The target was a tetratricopeptide repeat protein from Methanothrix.

Target sequence: MMPRPGGERALAYSGLKDHDEALKASDKAVEIDPGYGQAWLDRGILLQEMGRAEEALFALDRALSIQPDNLDALSTKAEALTVLGRYQEAEAAFYQAMDMDSERYETGDSEVDWLL

Starting minibinder sequence: MPKIELIDVVVLEKGDAMLAILVDKITDDDGKIYYLLFVTVRVNGRTDFRIIRVNSEEAMERVLNKLIEEFEALQ

Predicted complex (target, then binder):
Amino acid sequence: MMPRPGGERALAYSGLKDHDEALKASDKAVEIDPGYGQAWLDRGILLQEMGRAEEALFALDRALSIQPDNLDALSTKAEALTVLGRYQEAEAAFYQAMDMDSERYETGDSEVDWLL
Amino acid sequence: MPKIELIDVVVLEKGDAMLAILVDKITDDDGKIYYLLFVTVRVNGRTDFRIIRVNSEEAMERVLNKLIEEFEALQ
Repeated sequence: MMPRPGGERALAYSGLKDHDEALKASDKAVEIDPGYGQAWLDRGILLQEMGRAEEALFALDRALSIQPDNLDALSTKAEALTVLGRYQEAEAAFYQAMDMDSERYETGDSEVDWLL
Repeated sequence: MPKIELIDVVVLEKGDAMLAILVDKITDDDGKIYYLLFVTVRVNGRTDFRIIRVNSEEAMERVLNKLIEEFEALQ
């Protein structure tokens, strides 16, 4: 489990009204250590929450360049691409994620106990 | 090579939460048809994804509608 030195505050549950402050903290995090993939992933998630899907994609691609098998980054990227209407790219990201984690493959014909 | 057709897209937002679903219809080399639902949900700043396979259009529609209903029921 990765430690959370200030990350909780940077990604803040007050993000709805403090997105600008969270983004400033994210700017500093990636500036301090541009090779810290988690910082790029957290930034991508924040930007996606803010509706800035193109900027989210850039951050998520940086996270994936650091850790290509980061399933959270792939799934967030696929979401961003879907929101942007770039469906072929979103499909590619989903199939890549499926290849990396076969345990996410579910059969829904009988019963899906938990959907969300 | 299987034939892949994107047949539906759902994007819903509720507060900070988002549901995005892509539905692919797959026709395999034997002509058998199945469906893949690629589901991403973002709640409380966390994104999770699931891949659901069903073997009929009726099952696909049932799962799709249930996902939408559960998402809209979130507080």

All structures and binding effects described here were predicted by computation, and none was measured.

## Candidate 1: F38Q+G45P

In the starting binder, Phe38 on strand 3 lay against target Phe94 and Tyr95, and the backbone of loop residue Gly45 hydrogen-bonded to target Glu49. The prediction for this pair read as a probable loss in affinity. The binder shifted, Gln38 kept only Phe94, and Pro45 lost the hydrogen bond. A polar amide may suit the aromatic patch poorly, and proline has no backbone NH to donate.

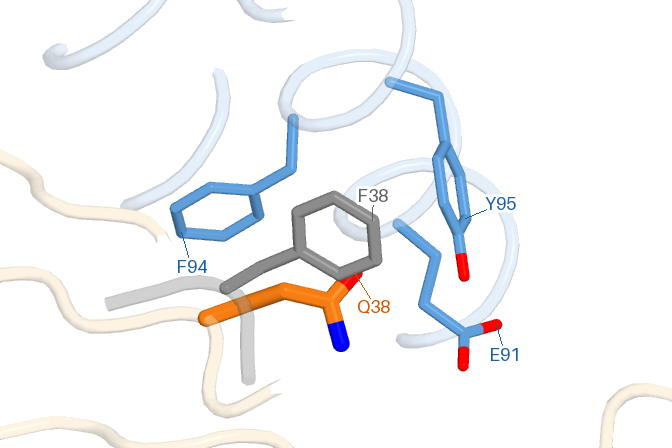
F38Q is shown with the old side chain gray, the new one orange, and target Glu91, Phe94 and Tyr95 blue. These views use one predicted model apiece and draw its polar contacts as dashes; the discussion ignores those that don't recur across predictions.

## Candidate 2: M18Y+E70Y

Binder Met18 on strand 2 touched target Glu79 and Val83, while helix residue Glu70 met target Leu115 and Leu116, hydrogen-bonding to the latter's backbone. The predicted direction of binding was sharply downward. Tyr18 kept its partners, but Tyr70 moved to target Val112 and Asp113 as the pose shifted. Its ring may have been too bulky for the original site.

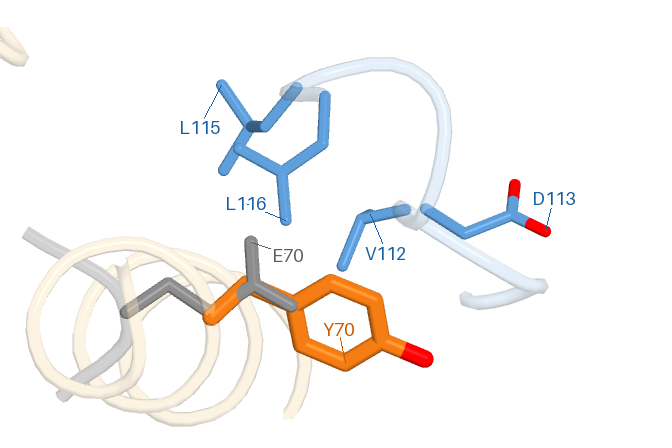
E70Y appears with target Val112, Asp113, Leu115 and Leu116.

## Candidate 3: L22N+R53N

Binder Leu22 on strand 2 contacted target Thr82, Ala90 and Phe94. Arg53, on binder strand 4, met target Tyr105 and paired backbones with target Glu106 and Gly108. The variant was predicted to bind far worse. Asn53 preserved those interactions, whereas Asn22 hydrogen-bonded to Thr82 and lost Ala90. Burying a polar group at position 22 was a plausible cost, though neither substitution was tested alone.

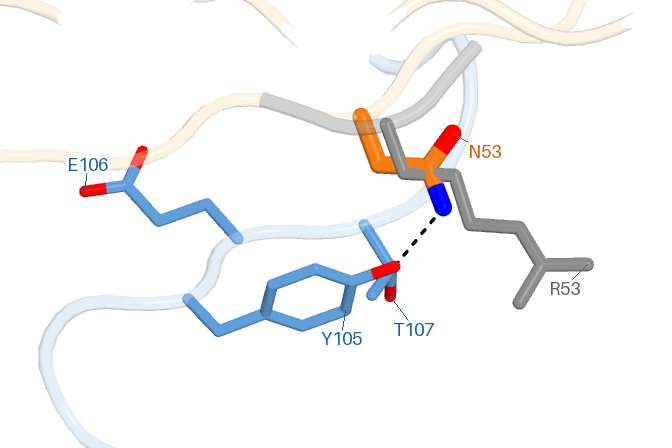
R53N appears with target Tyr105, Glu106 and Thr107.

## Candidate 4: L6W+E70S

Binder Leu6 on strand 1 rested on target Tyr87, and Glu70 on target Leu115 and Leu116. For modelled binding, the pair was highly detrimental. Trp6 stayed on Tyr87, but Ser70 lost Leu115 and the hydrogen bond to Leu116. Binder Asp48 and Phe49 also lost their polar links to target Arg104, suggesting that the disturbance spread to strand 4.

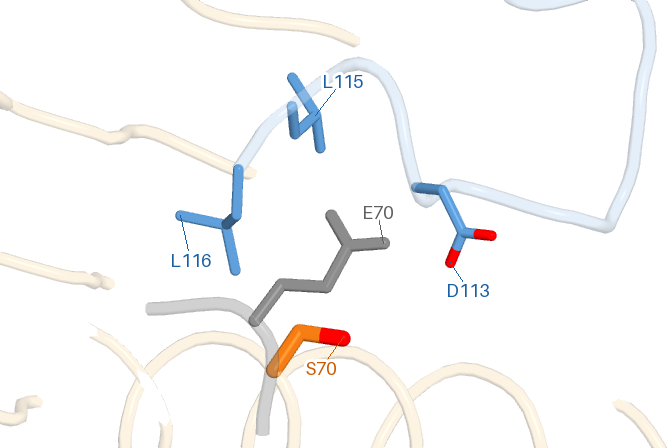
E70S is shown beside target Asp113, Leu115 and Leu116.

## Candidate 5: F38K+F49H

Binder Phe38 covered target Phe94 and Tyr95, while Phe49 on strand 4 sat among target Ser75, Ala97 and Arg104. According to the prediction, these substitutions made the binder much worse at holding the target. No reliable bound arrangement emerged, so new contacts could not be assigned. Replacing both nonpolar rings with polar or charged groups probably undermined hydrophobic burial.

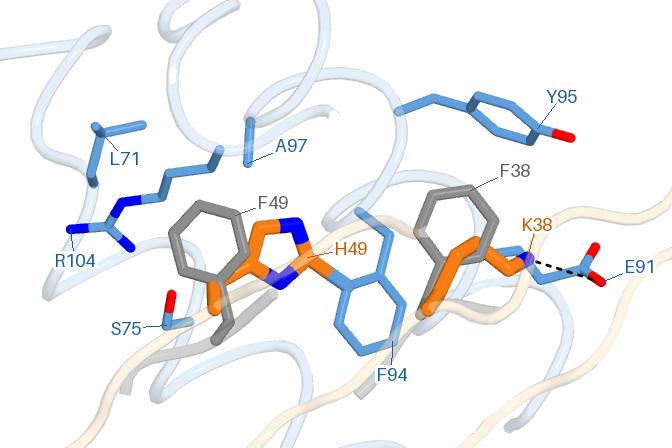
F38K+F49H appears with target Leu71, Ser75, Glu91, Phe94, Tyr95, Ala97 and Arg104.

## Candidate 6: V11R+F49L

Binder Val11 on strand 1 only grazed target Thr82 and Val83, and Phe49 contacted target Ser75, Ala97 and Arg104. The computed result pointed to a loss in affinity. Arg11 hydrogen-bonded to the Val83 backbone, while Leu49 touched target Ser75 and Phe94 but neither Ala97 nor Arg104. Leucine may have underfilled the space left by the ring.

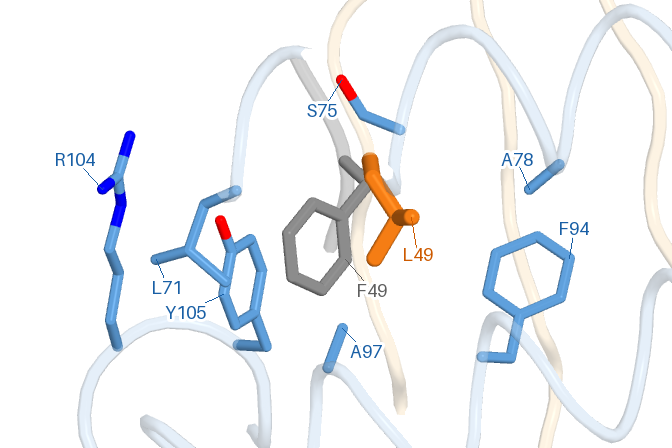
F49L is shown among target Leu71, Ser75, Ala78, Phe94, Ala97, Arg104 and Tyr105.

## Candidate 7: A20W+F38L

Binder Ala20 on strand 2 faced target Thr82, and Phe38 faced target Phe94 and Tyr95. Predicted binding moved downward. Leu38 touched target Glu91 and Phe94, while Trp20 spread across target Glu79, Thr82 and Val83. Binder Met18 and Leu22 lost contacts with that same patch, so the indole probably crowded its neighbors.

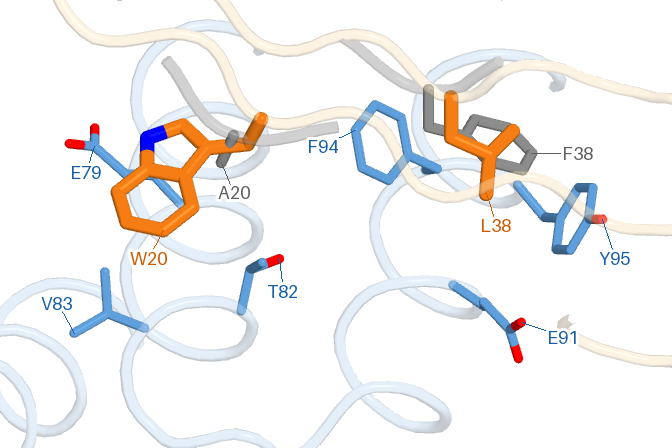
A20W+F38L appears with target Glu79, Thr82, Val83, Glu91, Phe94 and Tyr95.

## Candidate 8: L19F+L36I

Binder Leu19 on strand 2 had no persistent target contact, whereas Leu36 on strand 3 touched target Tyr95 and Tyr105. This variant was expected to bind worse. Phe19 reached target Leu116, and Ile36 exchanged both tyrosines for target Met98. The lost aromatic contacts may have outweighed the gains.

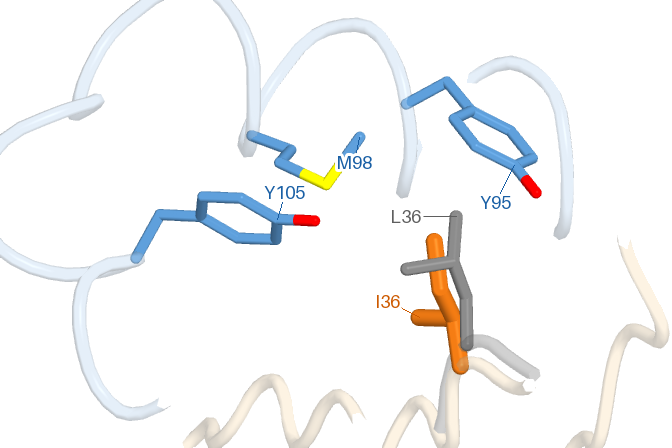
L36I is shown beside target Tyr95, Met98 and Tyr105.

## Candidate 9: A20K+L67E

Binder Ala20 met target Thr82, and helix residue Leu67 met target Leu115. The pair was severely detrimental to predicted binding. The binder could not be placed with confidence, leaving no contacts to interpret. Both substitutions put charges at nonpolar contact positions, where shedding water would likely be costly.

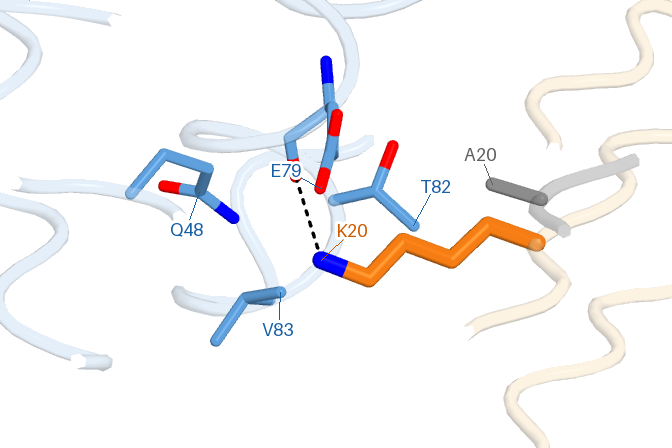
A20K appears with target Gln48, Glu79, Thr82 and Val83.

## Candidate 10: D24L+F71V

Binder Asp24 on strand 2 hydrogen-bonded to target Tyr95 and lay near the like charge of target Glu91. Phe71, in the binder's helix, touched target Leu116. The prediction left the binder far less able to hold the target. No dependable pose was found. Any relief of charge repulsion may have been outweighed by removing the hydrogen-bonding group or the ring.

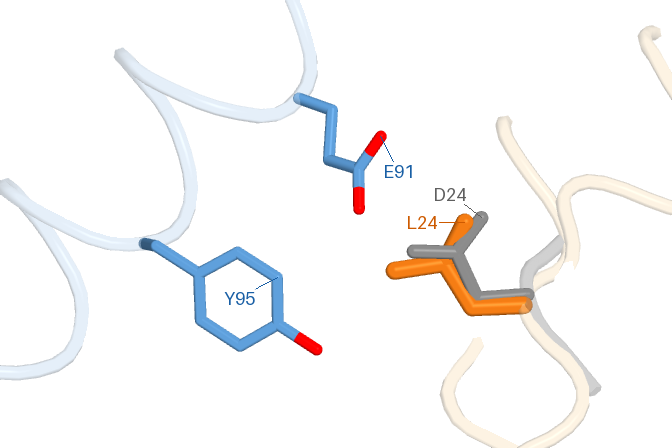
D24L is shown beside target Glu91 and Tyr95.

## Candidate 11: V9Y+F38I

Binder Val9 on strand 1 contacted target Tyr87, and Phe38 contacted target Phe94 and Tyr95. The calculation indicated a probable drop in affinity. Both new residues kept those partners, so their own contacts did not explain the result. Indirect effects were possible, since binder Met18 lost target Val83 and binder Leu22 lost target Thr82 and Ala90.

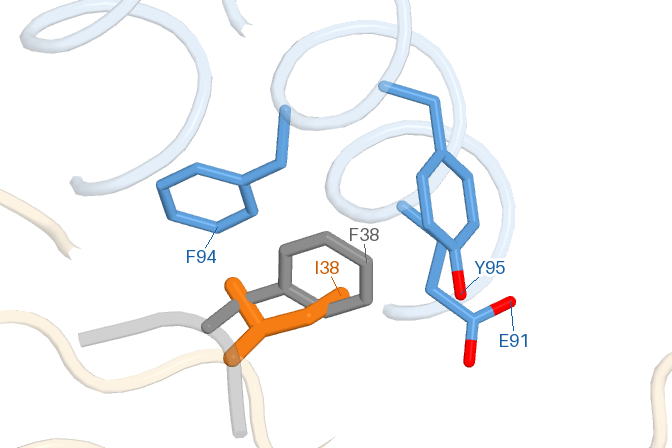
F38I appears with target Glu91, Phe94 and Tyr95.

## Candidate 12: V11I+E70N

Binder Val11 scarcely reached target Thr82 and Val83, while Glu70 engaged target Leu115 and Leu116. The predicted direction of binding was upward, and both substitutions were carried forward in the best design so far. Ile11 settled against Thr82, Asn70 retained contact with Leu116, and binder Thr47 gained a backbone hydrogen bond to target Ser75, although some other contacts were lost. Isoleucine's extra carbon may have filled a gap, but the credit could not be divided.

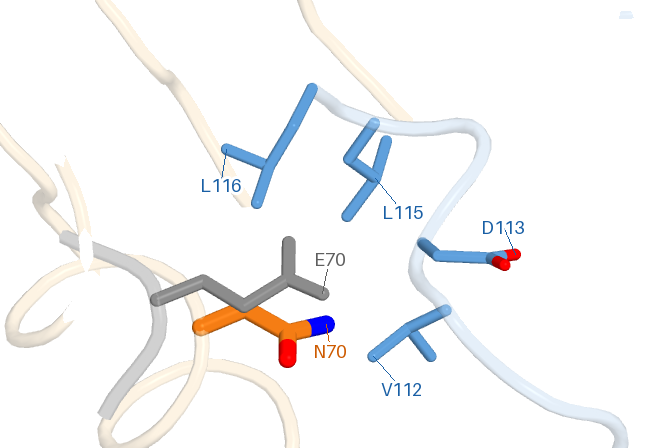
E70N is shown beside target Val112, Asp113, Leu115 and Leu116.

## Candidate 13: V54I+L67E

In the updated binder, Val54 on strand 4 touched target Asp109, and Leu67 touched target Leu115. The variant was predicted to bind worse than the best design so far. The pose shifted, Ile54 moved to target Val112, and Glu67 made no lasting target contact. As in candidate 9, a carboxylate seemed a poor partner for Leu115.

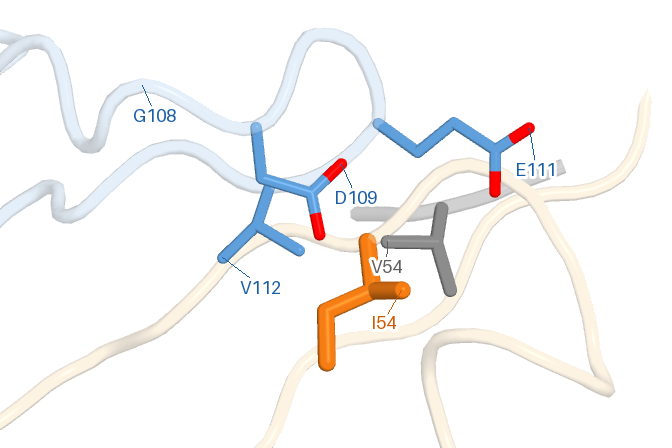
V54I appears with target Gly108, Asp109, Glu111 and Val112.

## Candidate 14: F38L+V39F

Binder Phe38 now contacted target Glu91, Phe94 and Tyr95, while its strand neighbor Val39 only brushed Phe94. For computed binding, the pair was beneficial, and it joined V11I+E70N in the best design so far. Leu38 kept the same partners, Phe39 reached target Leu115, and binder Leu22 regained target Ala90 and Phe94. Added hydrophobic contact probably helped. The result also suggested that A20W had been the liability in candidate 7, although the backgrounds differed.

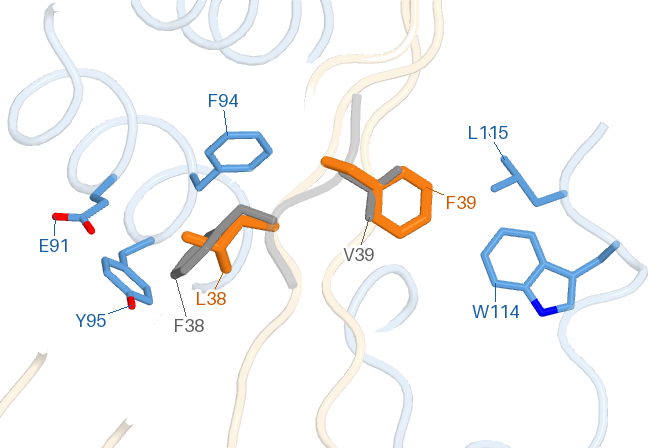
F38L+V39F appears with target Glu91, Phe94, Tyr95, Trp114 and Leu115.

## Candidate 15: D16N+F49W

Binder loop residue Asp16 lacked a stable target contact, while Phe49 lay against target Ser75, Phe94, Ala97 and Arg104. According to the prediction, the binder became no better or worse at holding the target, and the pair was not retained. Asn16 remained uninvolved. Trp49 added target Met98 and a backbone hydrogen bond to Arg104, so the site apparently accommodated a larger ring without rewarding it.

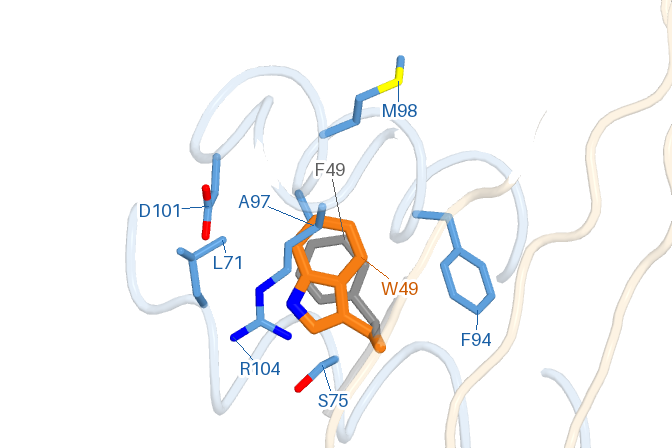
F49W is shown among target Leu71, Ser75, Phe94, Ala97, Met98, Asp101 and Arg104.

## Candidate 16: A20Y+R53F

Binder Ala20 touched target Thr82, while Arg53 lay along target Tyr105 and Thr107 and paired backbones with target Glu106 and Gly108. The prediction read as a large loss in affinity. Phe53 preserved those interactions. Tyr20 extended to target Glu79 and Val83, where binder Met18, Thr40 and Arg42 lost contacts. Crowding again seemed likely, though removing a positive charge near the target's acidic tail may also have mattered.

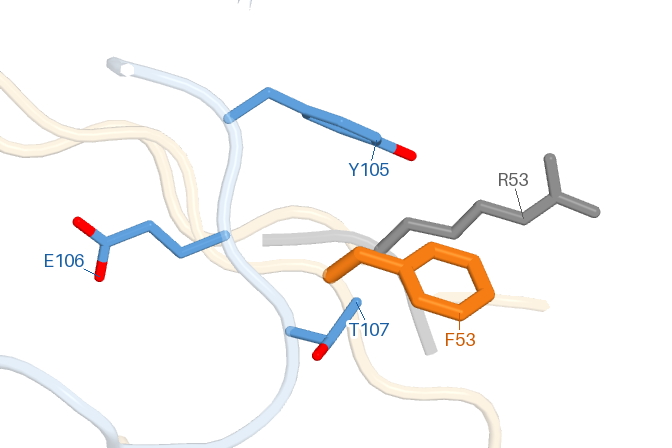
R53F appears with target Tyr105, Glu106 and Thr107.

## Candidate 17: F39L+F49R

Binder Phe39 rested on target Leu115, and Phe49 on target Ser75, Phe94, Ala97 and Arg104. The modelled variant bound far worse. Leu39 hardly reached Leu115, while Arg49 gained target Tyr105 but lost Ala97 and Arg104. Reduced hydrophobic contact and repulsion from Arg104 were both plausible causes.

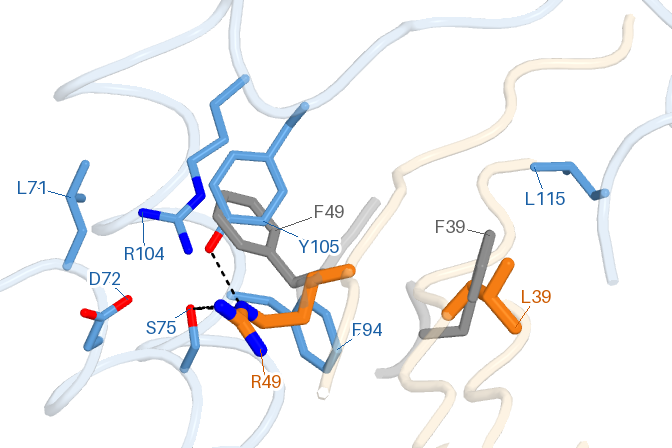
F39L+F49R appears with target Leu71, Asp72, Ser75, Phe94, Arg104, Tyr105 and Leu115.

## Candidate 18: D30E+F49W

Binder loop residue Asp30 had no consistent target partner, and Phe49 contacted target Ser75, Phe94, Ala97 and Arg104. For predicted binding, the pair was roughly neutral and was not kept. Glu30 found no partner either, and Trp49 again added target Met98 and the backbone bond to Arg104. The agreement with candidate 15 suggested that either ring served about equally well.

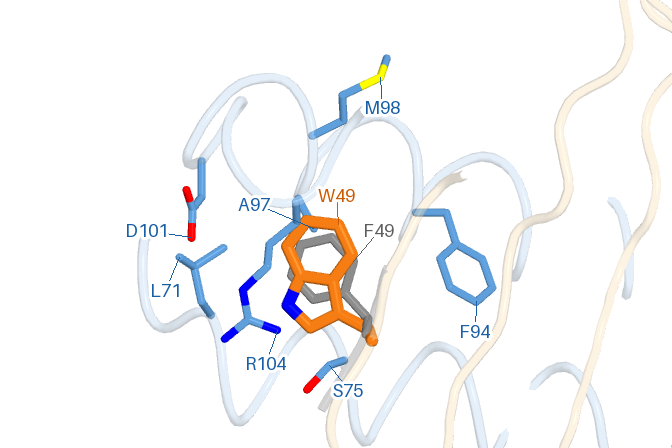
F49W appears with target Leu71, Ser75, Phe94, Ala97, Met98, Asp101 and Arg104.

## The final design and the target's preferences

The best design overall was candidate 14, carrying V11I+F38L+V39F+E70N. Its interface was modelled with confidence, and its predicted binding was far better than that of the starting design.

Final sequence: MPKIELIDVVILEKGDAMLAILVDKITDDDGKIYYLLLFTVRVNGRTDFRIIRVNSEEAMERVLNKLIENFEALQ

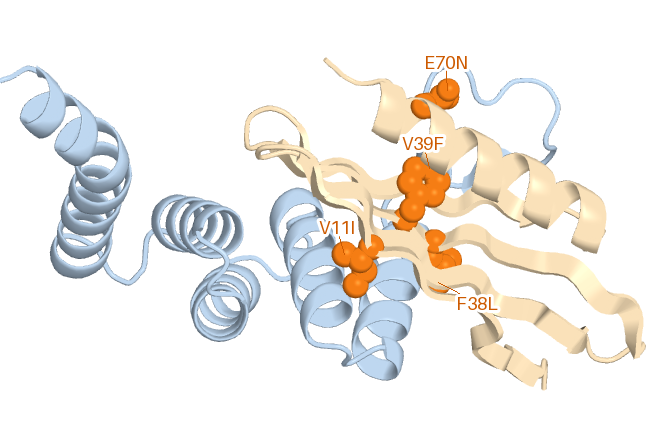
The final complex is shown with the target pale blue, the binder pale orange, and side chains that differ from the start as orange spheres.

The predictions favored a binder sheet with a largely nonpolar face against the target's helices. Binder Ile11, Met18, Ala20 and Leu22 covered the region around target Thr82, while binder Leu36 and Leu38 met the aromatic patch of target Phe94, Tyr95 and Tyr105. Binder position 20 fared best when small, and position 49 with phenylalanine or tryptophan.

At the sheet's edge, binder Ile51 and Arg53 paired backbones with the target from Arg104 to Gly108. Binder Arg42, Asp48 and Arg50 formed salt bridges with target Glu79, Arg104 and Glu106, respectively, though these were never varied. The target's terminal Leu115 and Leu116 were best served by nonpolar binder residues Phe39, Val41 and Leu67, with the neutral Asn70 alongside.

The predictions disfavored bulk at binder position 20, polar or charged side chains at 22, 38, 49 and 67, and replacement of Arg53. Because substitutions always came in pairs, each of these preferences remained an inference. Overall, the favored designs extended hydrophobic contact from positions that had only just reached the target, without crowding those already engaged.